Student: The target is an ArsR family transcriptional regulator from Actinomycetota, and the site is a largely helical surface formed by early and late stretches of its chain.

Target sequence: MDVFQAVADPVRRSMVERLADRGEATAGELSELAEQRFGIRQPTASKHLKVLREAGLVTSTVDAQRRVYRLEPGPLDDLAGWAARQTRFWNGRLDALERHLDSDGSTS

Starting minibinder: MSPSKLSKAARRKLAIKEARKIAKSIKPELVDVGKLADKIGNGDATVQKEMLGLFKSVEEKWAKIMRTLAS

What kind of evidence do we have?

Tutor: All structures and outcomes here are computational predictions, with no experimental check. Each variant is compared with the template, meaning the best design so far.

Student: What does K27G/G41A do to the binder?

Tutor: It is expected to hurt. Both replacements lie in helix 1, but neither this variant nor the start has a reliable placement on the target, so contacts cannot explain why.

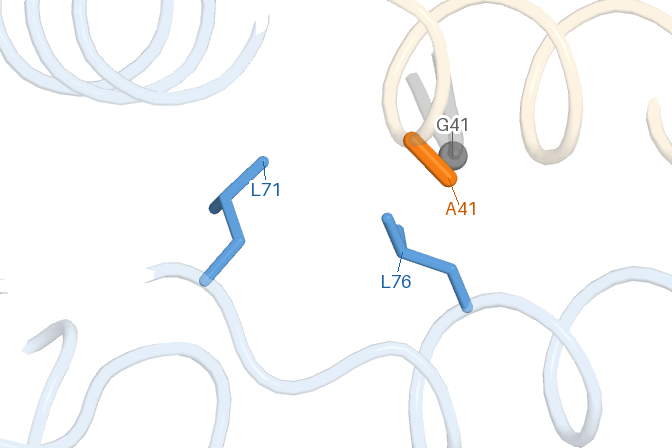
G41A near target L71 and L76, with the old binder overlaid on the new pose (old side chain gray, new orange, target residues blue). Only one of the repeated predictions is pictured each time, with dashes for its possible hydrogen bonds; the text follows the consensus of the predictions, so the two can differ.

Student: And K27A/A37Y, in the same helix?

Tutor: The predicted effect is negative. The binding arrangement is still uncertain, and the start remains the template.

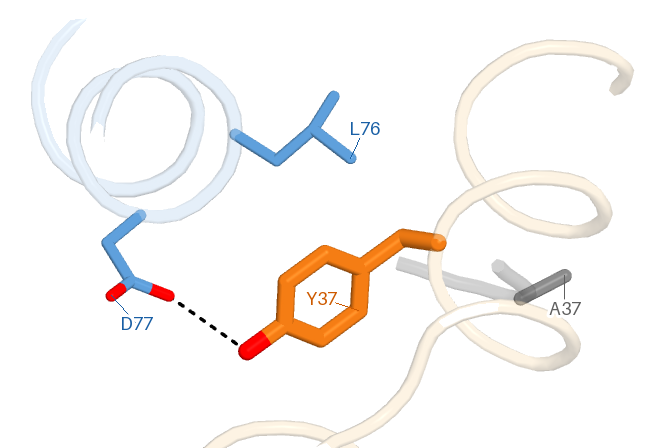
A37Y near target L76 and D77, with the old binder overlaid on the new pose.

Student: What about F55L, in helix 2?

Tutor: It is predicted to stabilize the complex. The binder now takes a well-defined position, with L55 against target W82 and Q86. Leucine may fit where the larger, rigid ring cannot. This becomes the template.

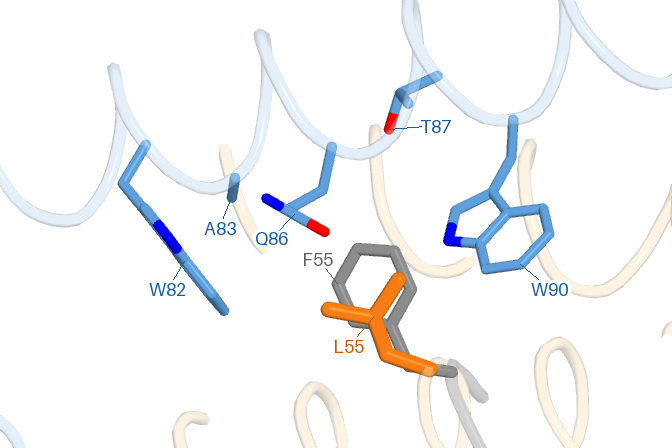
F55L with target W82, A83, Q86, T87 and W90.

Student: How does I40M/W62F fare?

Tutor: It is computed to be unfavorable. In helix 1, M40 keeps isoleucine's contacts with target L79 and A80 but loses L76. In helix 2, F62 still meets target W90, R93, L94 and L97, though with a smaller ring. Either replacement could loosen the packing.

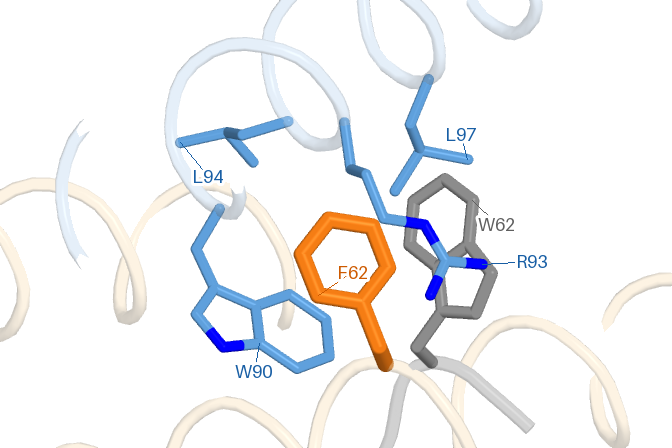
W62F with target W90, R93, L94 and L97.

Student: What happens with K27E/V58I?

Tutor: It is predicted to destabilize the complex greatly, leaving no dependable pose. In the template, K27 rests on target L94 and forms a salt bridge with D95, while V58 in helix 2 touches target W90. Charge repulsion is a plausible cause, but V58I may contribute.

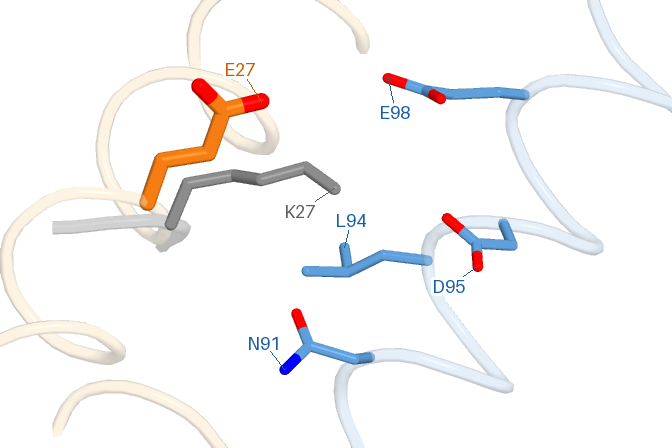
K27E overlaid on the earlier pose, with target N91, L94, D95 and E98.

Student: And V33M/L52Y?

Tutor: This pair is expected to hurt. In helix 1, V33 only grazes target A83 and T87, whereas M33 packs against Q86 and T87. In helix 2, Y52 keeps target F4 but loses W82. Elsewhere, binder A37 gains target A83, while binder I40 and W62 lose target L76 and L94, respectively. The hydrophobic losses may outweigh the gains.

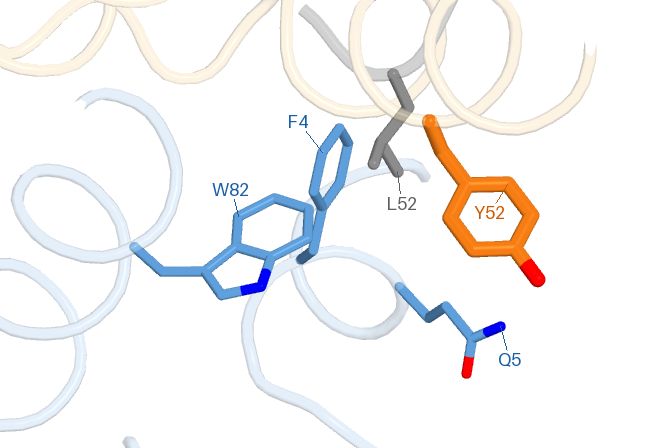
L52Y with target F4, Q5 and W82.

Student: What about I16H/L30W, both in helix 1?

Tutor: The predicted effect is negative, and the placement becomes uncertain. The template's I16 lies against target L101 and D104, and its L30 against target W90 and N91. Tryptophan may be too bulky, or histidine too polar.

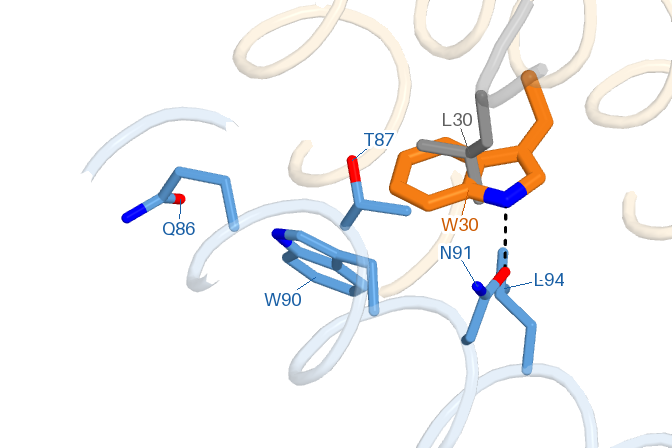
L30W with target Q86, T87, W90, N91 and L94.

Student: And M51V/L55Q, in helix 2?

Tutor: That is computed to be highly unfavorable, with no clear binding arrangement. The template's M51 covers target L79, W82 and A83, and its L55 meets target W82 and Q86. Shortening one and making the other polar probably undermines this largely hydrophobic patch.

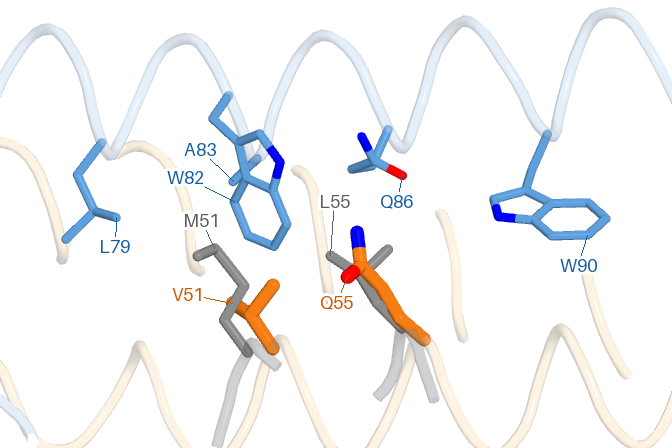
M51V/L55Q with target L79, W82, A83, Q86 and W90.

Student: What does K27R/Q48L do?

Tutor: It is expected to help. R27 keeps lysine's contacts with target L94 and D95 and adds a hydrogen bond to N91, as arginine's broad charged group allows. In helix 2, L48 retains target L79 but loses F4. Binder L52 trades target W82 for V7, and binder L55 loses target Q86. Neither replacement can be credited alone, and both enter the template.

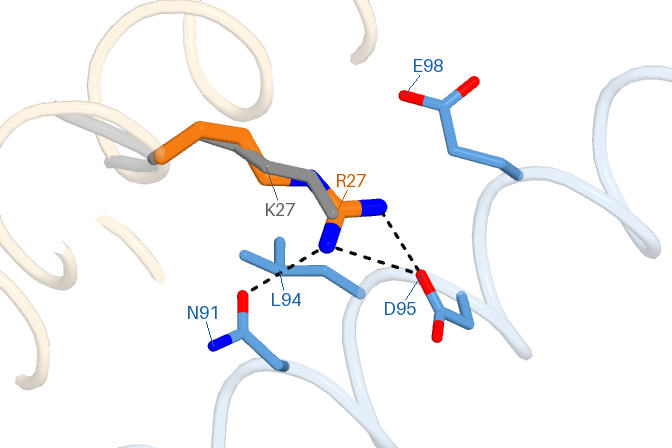
K27R with target N91, L94, D95 and E98, the old binder overlaid on the new pose.

Student: How about I16Q/R20L, in helix 1?

Tutor: The predicted effect is neutral. Both positions still touch target L101. Q16 adds a hydrogen bond to target D104, while L20 gains target E98 but gives up arginine's salt bridge to D102 and hydrogen bond to the L101 backbone. These changes may cancel, and the template stays.

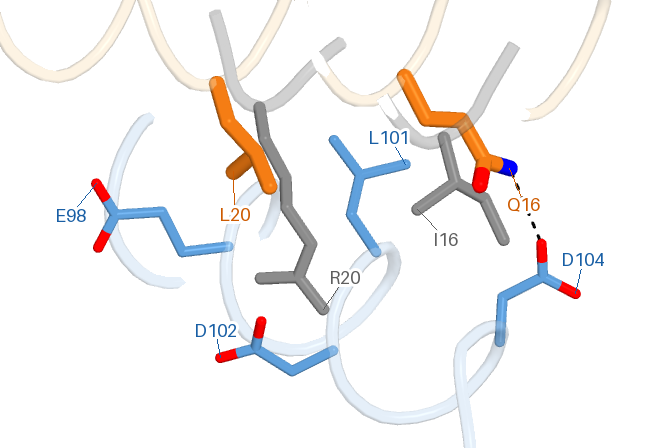
I16Q/R20L with target E98, L101, D102 and D104.

Student: And L30F alone?

Tutor: It is predicted to destabilize the complex severely. L30 nestles among target T87, W90 and N91, and with phenylalanine the binder cannot be placed reliably. Together with the variant containing L30W, this suggests too little room for an aromatic ring.

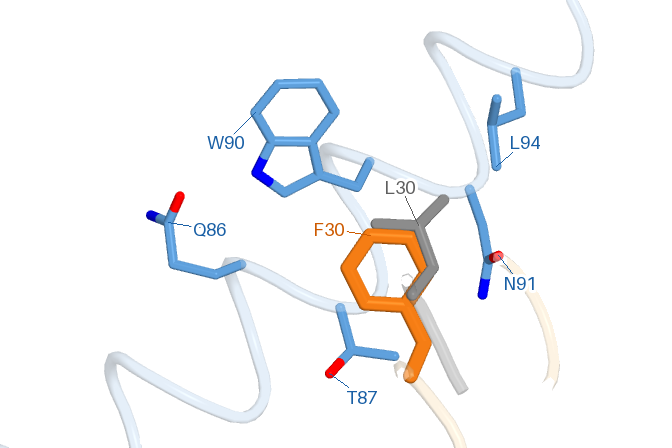
L30F with target Q86, T87, W90, N91 and L94.

Student: What about I26V, in helix 1?

Tutor: It is computed to make little difference, so I26 stays. Either side chain reaches target L94, which may explain the tolerance. Binder L48, K49 and L52 gain target A20, D21 and E17, respectively, and L52 loses target V7, with no evident net benefit.

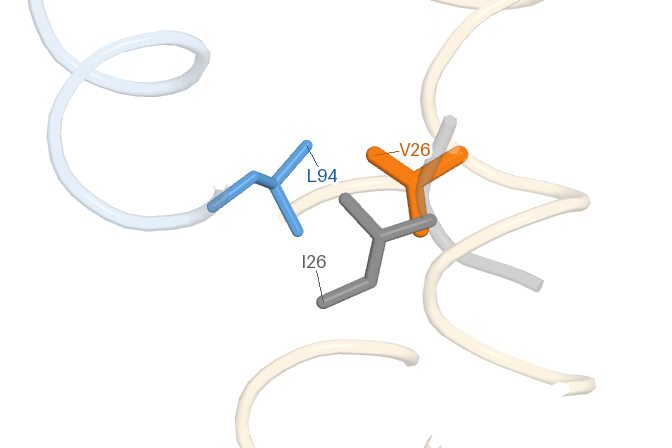
I26V with target L94.

Student: How does R27V/L30T compare?

Tutor: It is expected to hurt badly, and the pose becomes unreliable. Valine cannot reproduce arginine's polar bonds to target N91 and D95, and threonine offers less hydrophobic surface than leucine to target T87, W90 and N91. Either loss could be responsible.

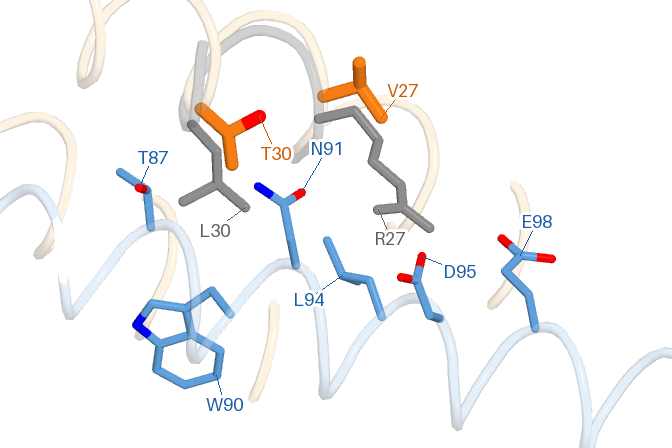
R27V/L30T overlaid on the earlier pose, with target T87, W90, N91, L94, D95 and E98.

Student: And I26E/E59M?

Tutor: The predicted effect is strongly negative, with no trustworthy placement. The template's I26 contacts target L94, and its E59, in helix 2, lies against target W90. A charge beside that leucine may be costly where valine is tolerated, but E59M could also matter.

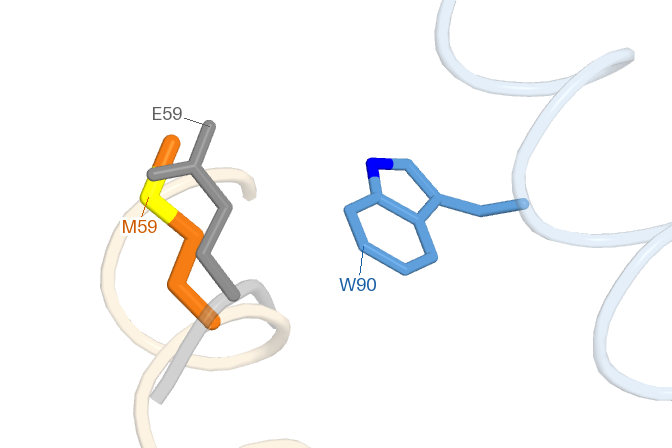
E59M overlaid on the earlier pose, with target W90.

Student: What does G34S/K49S do?

Tutor: It is predicted to stabilize the complex greatly. Position 34, in helix 1, only brushes target T87 before and after. In helix 2, K49 leans on target E17, whereas S49 hydrogen bonds to R13 and E17, with a backbone hydrogen bond to E17 too. In the binder's loop, A45 gains target L76, and T46 gains target A20 and D21. A small side chain at 49 may allow a closer approach, although its effect is not isolated. Both replacements join the template.

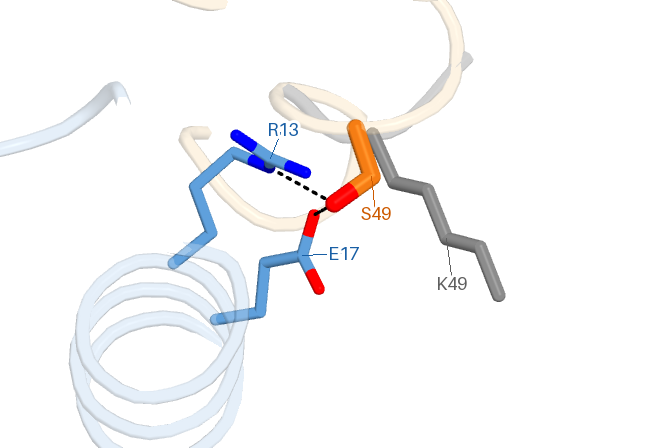
K49S with target R13 and E17, the old binder overlaid on the new pose.

Student: And S7K/L52F?

Tutor: Essentially no change is expected, so the template stays. Binder position 7, in a loop, makes no lasting contact either way. F52 keeps leucine's contacts with target R13 and W82 and adds V7. Binder L48 loses target V7 but gains a backbone hydrogen bond to E17, binder S49 loses its bond to target R13, and binder L55 loses target Q86. The exchanges seem to balance.

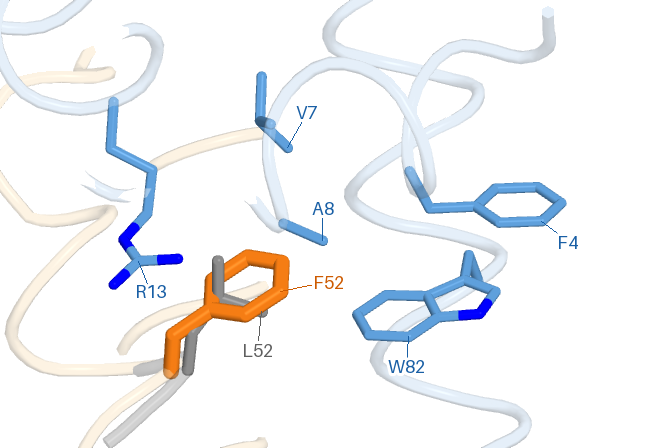
L52F with target F4, V7, A8, R13 and W82.

Student: Which design is best overall?

Tutor: The one carrying K27R/G34S/Q48L/K49S/F55L, which is computed to be far more favorable than the start and has a confidently predicted interface.

Its sequence: MSPSKLSKAARRKLAIKEARKIAKSIRPELVDVSKLADKIGNGDATVLSEMLGLLKSVEEKWAKIMRTLAS

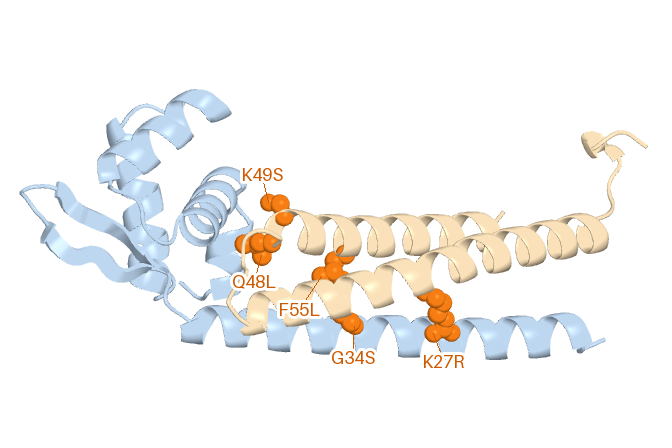
The final complex, with the target pale blue, the binder pale orange and side chains that differ from the start as orange spheres.

Student: So what does this target want from a binder?

Tutor: The predictions favor hydrophobic packing along target W82, W90, L94, L97 and L101. On the binder, that means leucine at 30 and 55, isoleucine or valine at 26, and leucine or phenylalanine at 52. Binder I40, M51 and W62 also supply packing, though their replacements appear only in pairs.

Around this core, the predictions favor binder R27 facing target N91, D95 and E98, and binder L48 beside a small, polar S49 facing target R13 and E17. They argue against phenylalanine at binder positions 30 and 55. With the caution due to paired replacements, they also disfavor tryptophan at 30, tyrosine at 52, negative charge at 26 or 27, loss of the positive charge at 27, and polar side chains at 30 or 55.